Engineer: The site on this thioesterase domain-containing protein from Alphaproteobacteria is mostly strands and loops, with leucines lying among arginines and a lysine. How does a helical minibinder cover the greasy side chains while accommodating the charged ones?

The target sequence is: MNDSQMPAAIEAHSPYSESLGMEVVAATLDEVILRMPVTRTLTNRNGVLHGGAIMSLADHAAGTATHLRLPPGAATTTLESKTNFLRPIRLGDVAEARPRPLHLGRTTMIWQTDILRSDGKLAAVVIQTQLVLEWKEPA

The starting binder, 80 residues long, is: SLWLLRFFEKNGITSQAGKEAVVAEELAKLEAHHRRILADVREAPQENPFLSEEKAEQVMQMLRDDYQIARADILGALDQ

Predicted starting complex, target first:
Amino acid sequence: MNDSQMPAAIEAHSPYSESLGMEVVAATLDEVILRMPVTRTLTNRNGVLHGGAIMSLADHAAGTATHLRLPPGAATTTLESKTNFLRPIRLGDVAEARPRPLHLGRTTMIWQTDILRSDGKLAAVVIQTQLVLEWKEPA
Amino acid sequence: SLWLLRFFEKNGITSQAGKEAVVAEELAKLEAHHRRILADVREAPQENPFLSEEKAEQVMQMLRDDYQIARADILGALDQ
């Protein structure tokens, strides 16, 4: 019997990413790979993956990569993120995110996340700074 | 890079030569990825009418700057 089922905290940890259909393909110190099928609800007025959804996928990817490296008791939050959009991703395709480190420090981590189409071509490149913070519950 | 320092400790890598070998491998992976990404960005305007060649060049310059940051972070593991 598996009574270590992840509690609601896992869903609360990523309820937004779950609502967008993000899937974890790999989540290790060696690599993080996320995928997000492009459904109709994620398309923009041109019928391609919404830029906001691309940014959300990249944010979750860099956040996941940072989370795996957090010391005990620490939390992370996004300080800044910049996206360069290069190619559209069409309805029915699958967007894939691969964060790679630019800087891994004690208080900050900087990621370059490639957003790929299923054909392996770049749809976007995202540069994102994550803060590493000691988390304390309010008194 | 804090990751590389922890990697050296976890794997018992204490010699300068051992550290240099790990760093050289990481730099090679970084450069290979960088070259692939630049080539991809250079071709993107041909496949996206809303992306100008000028904007693609600006993205490539940003990537060159970021490459130098990543390279310095990896090399910094040898200064410890």

Analyst: It lays its second and third helices across the site, with the loop between them beside target Leu86. Every structure and binding effect discussed here is computed rather than measured.

Engineer: What does binder Ile69 to Glu do, in the third helix?

Analyst: The predicted effect is negative. Both side chains only graze target Leu102, so contacts explain little, though a charge may be unwelcome beside that leucine. The starting design remains the parent sequence.

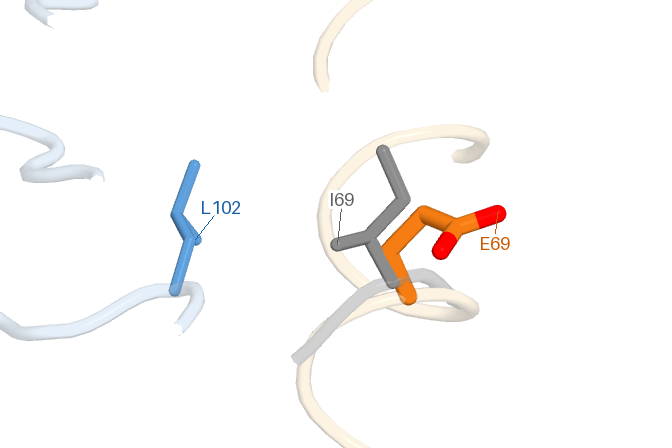
Binder Ile69 to Glu near target Leu102, with the old side chain gray, the new one orange and target residues blue. Each close-up shows one of several predicted models, with close polar atoms joined by dashes; some don't hold up in repeat predictions, and the text doesn't count them.

Engineer: And Val59 to Ile, in the same helix?

Analyst: It ranks about level with the parent sequence, so Val stays. Val rests against target Asn84 and Leu86, while Ile keeps only Asn84, and binder Met62 leaves target Ile127. The extra carbon brings no evident gain.

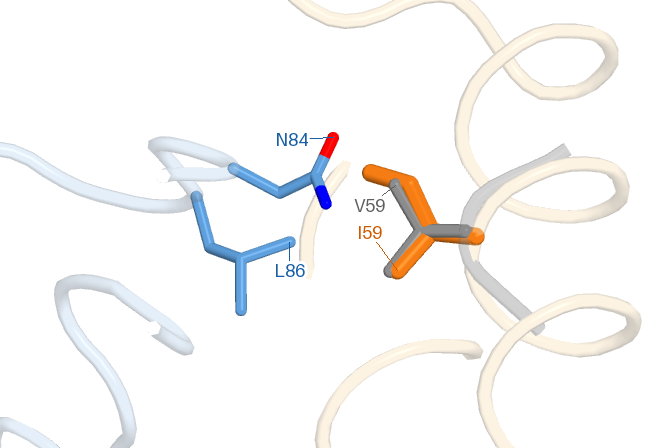
Binder Val59 to Ile, with target Asn84 and Leu86.

Engineer: What about Ala44 to Thr, in the second helix?

Analyst: Computed binding goes down. Either residue just brushes target Leu86 and Arg87, but binder Val41 loses its packing on Leu86. The branched threonine may disturb the neighboring fit.

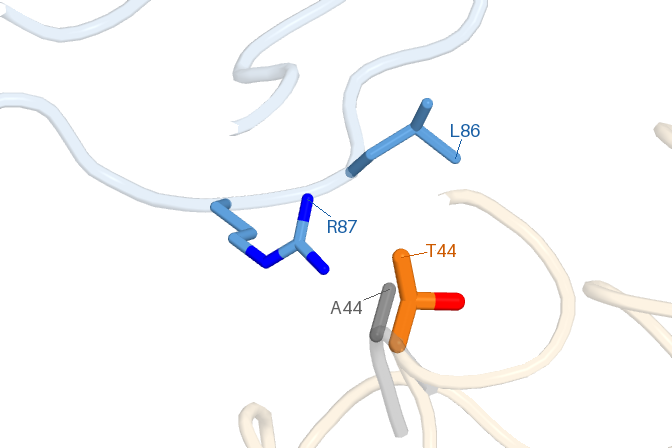
Binder Ala44 to Thr, with target Leu86 and Arg87.

Engineer: Glu47 to Tyr, at the end of that helix?

Analyst: That variant scores far below the parent sequence. Glu forms salt bridges with target Arg87 and Lys121, which a neutral ring cannot replace. The model cannot place the variant reliably, so its contacts are unknown.

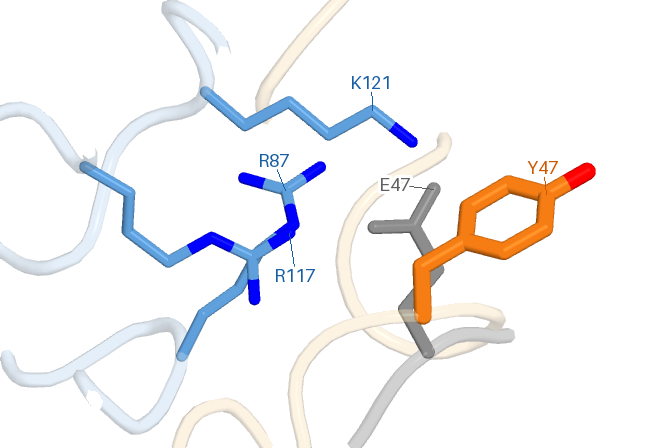
Binder Glu47 to Tyr, laid onto the earlier design's pose, with target Arg87, Arg117 and Lys121.

Engineer: Next door in the loop, how does Asn48 to Tyr fare?

Analyst: It ranks lower. Asn hydrogen-bonds to the backbone of target Leu86, whereas Tyr lies against Leu86, Arg87 and Pro88. The wider contact apparently fails to repay the lost bond.

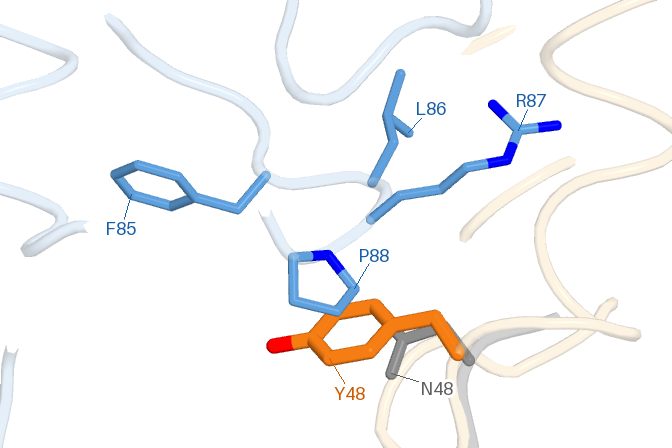
Binder Asn48 to Tyr, with target Phe85, Leu86, Arg87 and Pro88.

Engineer: What does Ile69 to Val give?

Analyst: Computed binding is essentially unchanged, and Ile stays. Val skims target Leu102 just as Ile does. Set beside the Glu variant, this suggests that nonpolar character matters more here than exact size.

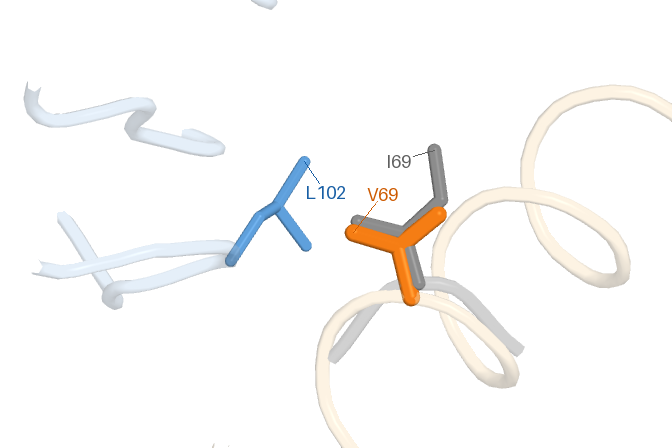
Binder Ile69 to Val, with target Leu102.

Engineer: And Ile74 to Arg, further along the third helix?

Analyst: The predicted effect is positive. Ile has no lasting contact with the target, but Arg hydrogen-bonds to the backbone of target Pro101 and Leu102. Its length and donor groups suit exposed carbonyls, which probably outweighs binder Trp3 leaving target Arg69 and binder Met62 leaving target Ile127. This variant becomes the parent sequence.

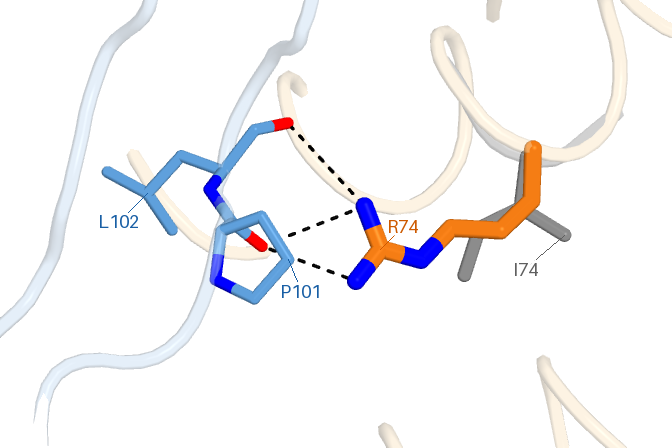
Binder Ile74 to Arg, with target Pro101 and Leu102.

Engineer: What happens with Glu25 to Gln, in the second helix?

Analyst: The ranking hardly moves, and the edit is not kept. Neither residue holds a steady contact with the target, so this charge seems to matter little.

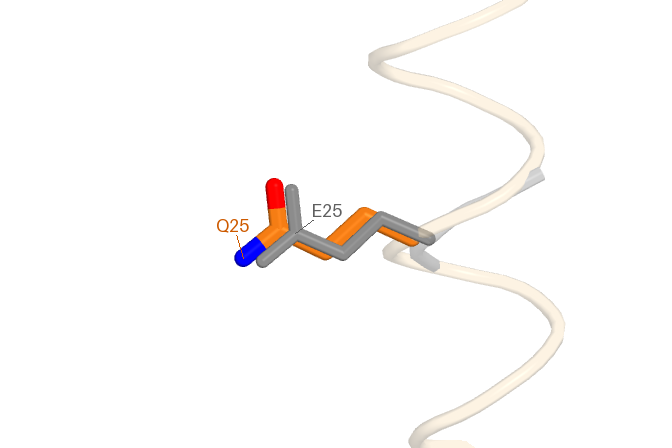
Binder Glu25 to Gln, with no target residue close enough to be drawn.

Engineer: Back in the loop, Asn48 to Leu?

Analyst: It is predicted to weaken binding greatly. Leu is about the size of Asn, but its side chain cannot hydrogen-bond to the backbone of target Leu86. That loss is a plausible cause, though no dependable pose emerges to confirm it.

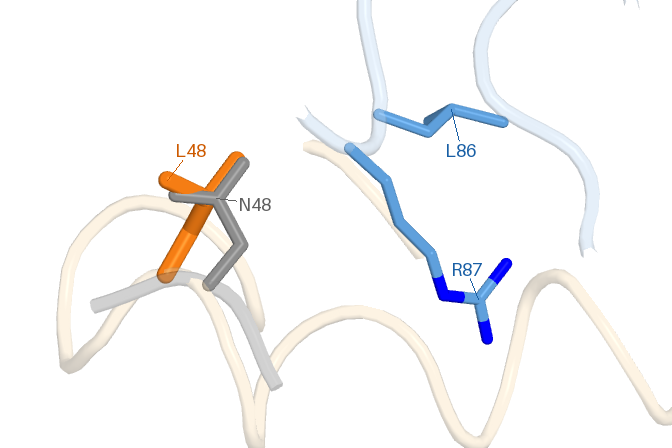
Binder Asn48 to Leu, with target Leu86 and Arg87.

Engineer: And Asn48 to Met?

Analyst: This scores below the parent sequence. The flexible Met settles against target Arg87 and Pro88, and binder Lys55 gains a hydrogen bond to target Asn84. However, the bond to the Leu86 backbone is gone, and binder Ala44 slips off Arg87.

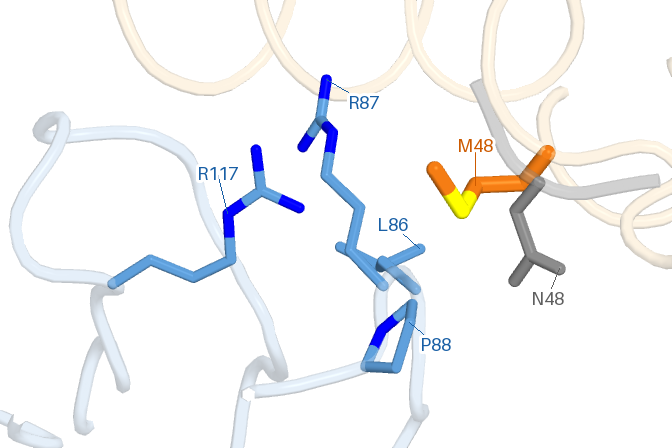
Binder Asn48 to Met, with target Leu86, Arg87, Pro88 and Arg117.

Engineer: How about Glu47 to Leu?

Analyst: Computed binding goes down sharply, and the variant's placement is uncertain. Like Tyr, Leu offers no charge to target Arg87 and Lys121, which points to the missing salt bridges as the shared problem.

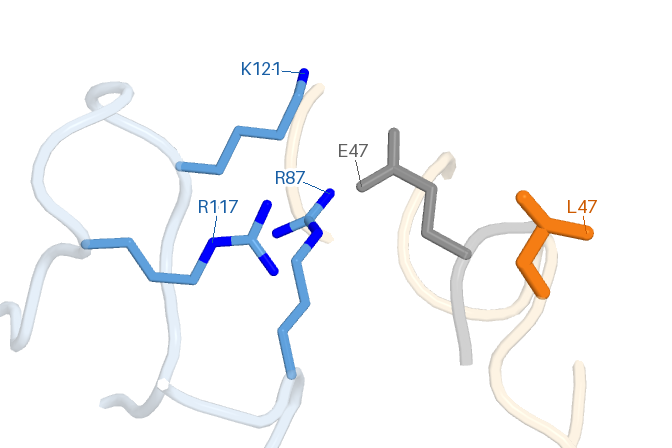
Binder Glu47 to Leu, with target Arg87, Arg117 and Lys121.

Engineer: What does Asn48 to Gln do?

Analyst: It ranks lower. Gln keeps the amide, yet only grazes target Leu86 and Pro88 and makes no hydrogen bond to their backbone. With an extra methylene, the amide probably sits in the wrong place, so Asn stays.

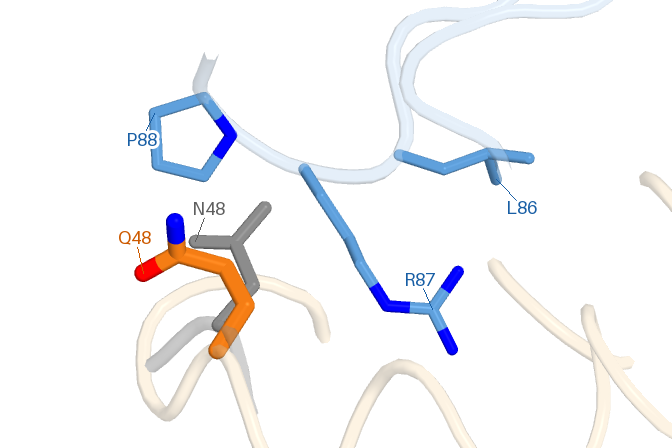
Binder Asn48 to Gln, with target Leu86, Arg87 and Pro88.

Engineer: And Arg36 to Asn, in the second helix?

Analyst: The predicted effect is neutral, and Arg is retained. It sits near the like charge of target Arg100, while Asn makes no steady contact. Any repulsion relieved seems too small to matter.

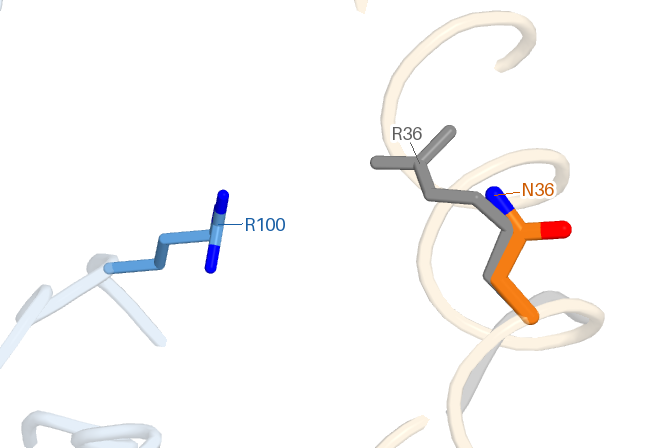
Binder Arg36 to Asn, with target Arg100.

Engineer: What follows from Arg74 to Pro?

Analyst: The variant ranks much lower. The hydrogen bonds to target Pro101 and Leu102 vanish, and binder Leu2 loses its hold on target Leu104, Gly105 and Arg106, although binder Glu47 gains a salt bridge to target Arg117. Proline lacks a backbone NH, so it may also distort the helix.

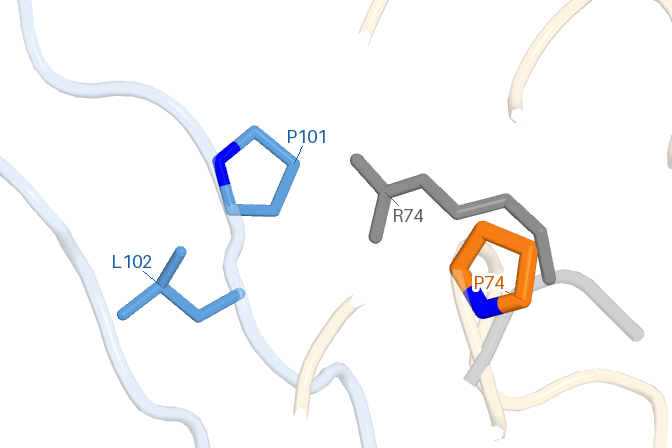
Binder Arg74 to Pro, with target Pro101 and Leu102.

Engineer: One turn earlier, Ala70 to Lys?

Analyst: The predicted effect is strongly negative. Ala nestles against target Leu102, where a long, charged side chain probably has no room. That remains an inference, since the model finds no trustworthy arrangement for the variant.

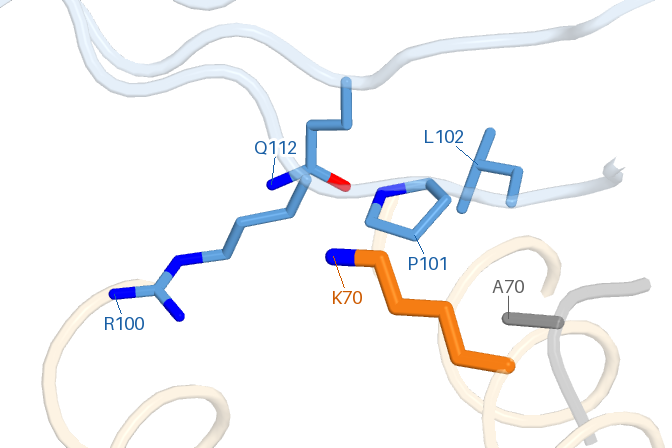
Binder Ala70 to Lys, with target Arg100, Pro101, Leu102 and Gln112.

Engineer: And Asp66 to Asn, in the same helix?

Analyst: This is predicted to strengthen binding. Asn keeps the packing on target Leu102 and adds a hydrogen bond to target Gln112, and a neutral amide is likely easier to bury than a carboxylate. Binder Met62 moves from target Lys82 to Ile127, while binder Arg74 gives up its bond to Leu102. The edit joins Arg74 in the parent sequence.

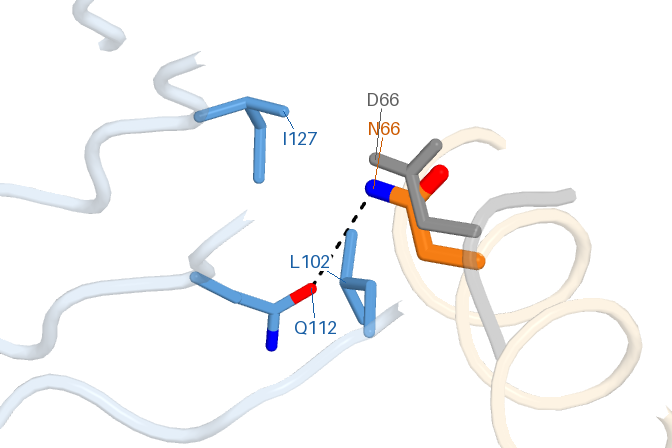
Binder Asp66 to Asn, with target Leu102, Gln112 and Ile127.

Engineer: From there, Asn66 to Met?

Analyst: The two score about the same, so Asn stays. Met loses the bond to target Gln112 but packs against Leu102 and Ile127. Since both neutral residues serve, shedding the charge of Asp may matter more than any particular bond.

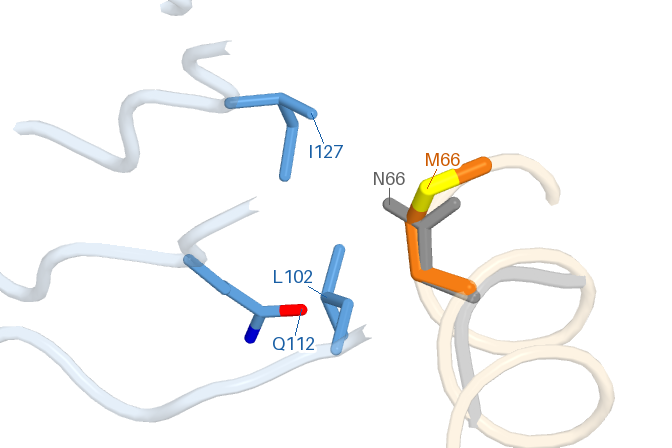
Binder Asn66 to Met, with target Leu102, Gln112 and Ile127.

Engineer: What about Glu47 to Asp?

Analyst: Computed binding holds steady, and Glu is kept. The shorter Asp still forms salt bridges with target Arg87 and Lys121. Given Tyr and Leu, the position appears to need negative charge more than a particular length.

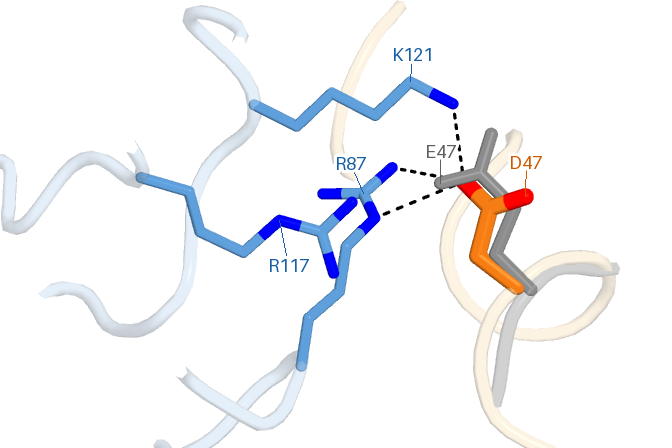
Binder Glu47 to Asp, with target Arg87, Arg117 and Lys121.

Engineer: And Leu2 to Ala, in the first helix?

Analyst: It ranks alongside the parent sequence and is not adopted. Leu makes a backbone-to-backbone hydrogen bond with target Leu104, whereas Ala only brushes Leu104 and Gly105. Binder Trp3 gains packing on target Pro101, which may compensate.

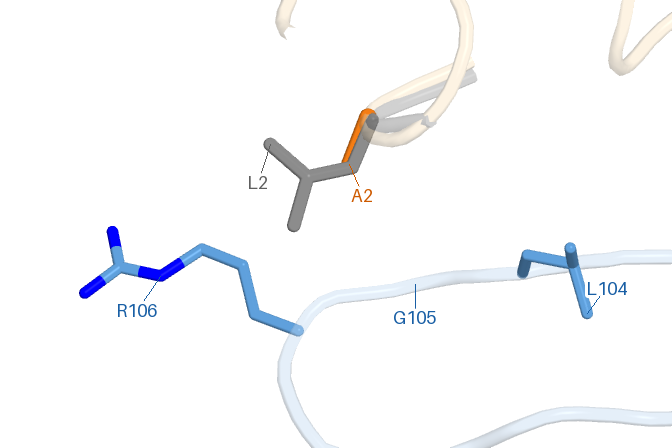
Binder Leu2 to Ala, with target Leu104, Gly105 and Arg106.

Engineer: Which design comes out best overall?

Analyst: The one carrying Ile74 to Arg and Asp66 to Asn. It ranks far above the start, with a confidently predicted interface.

Its sequence is: SLWLLRFFEKNGITSQAGKEAVVAEELAKLEAHHRRILADVREAPQENPFLSEEKAEQVMQMLRDNYQIARADRLGALDQ

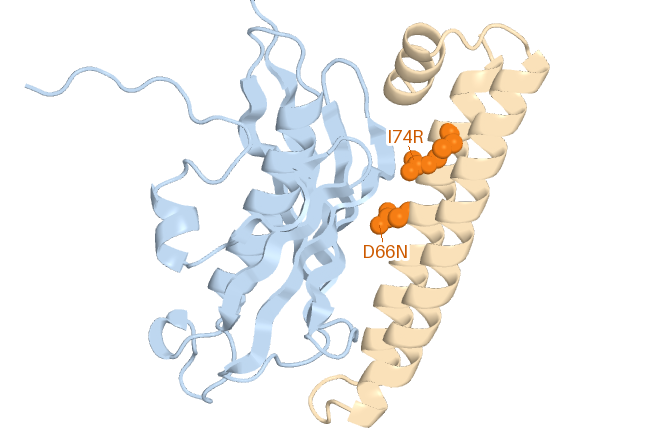
The final complex, with the target pale blue, the binder pale orange and the side chains that differ from the start as orange spheres.

Engineer: So what does this target want from a binder?

Analyst: The predictions favor an acid at binder position 47, facing target Arg87 and Lys121, and Asn at 48 for the Leu86 backbone. Around target Leu102, they favor a neutral residue at 66, a nonpolar one at 69 and a small one at 70, with Arg at 74 reaching the Pro101 backbone.

Other modelled contacts go untested by these edits. Binder His33 bonds to target Arg100 and Asp114, binder Asp40 to target Arg87 and Leu122, and binder Asp73 to target His103. The binder's Ile37, Val41 and Leu51 cover target Leu122 and Leu86.

The predictions argue against trading the polar contacts at 47 or 48 for hydrophobic bulk, and against even lengthening Asn48 to Gln. They also disfavor Thr at 44, acids at 66 or 69, Lys at 70 and Pro at 74.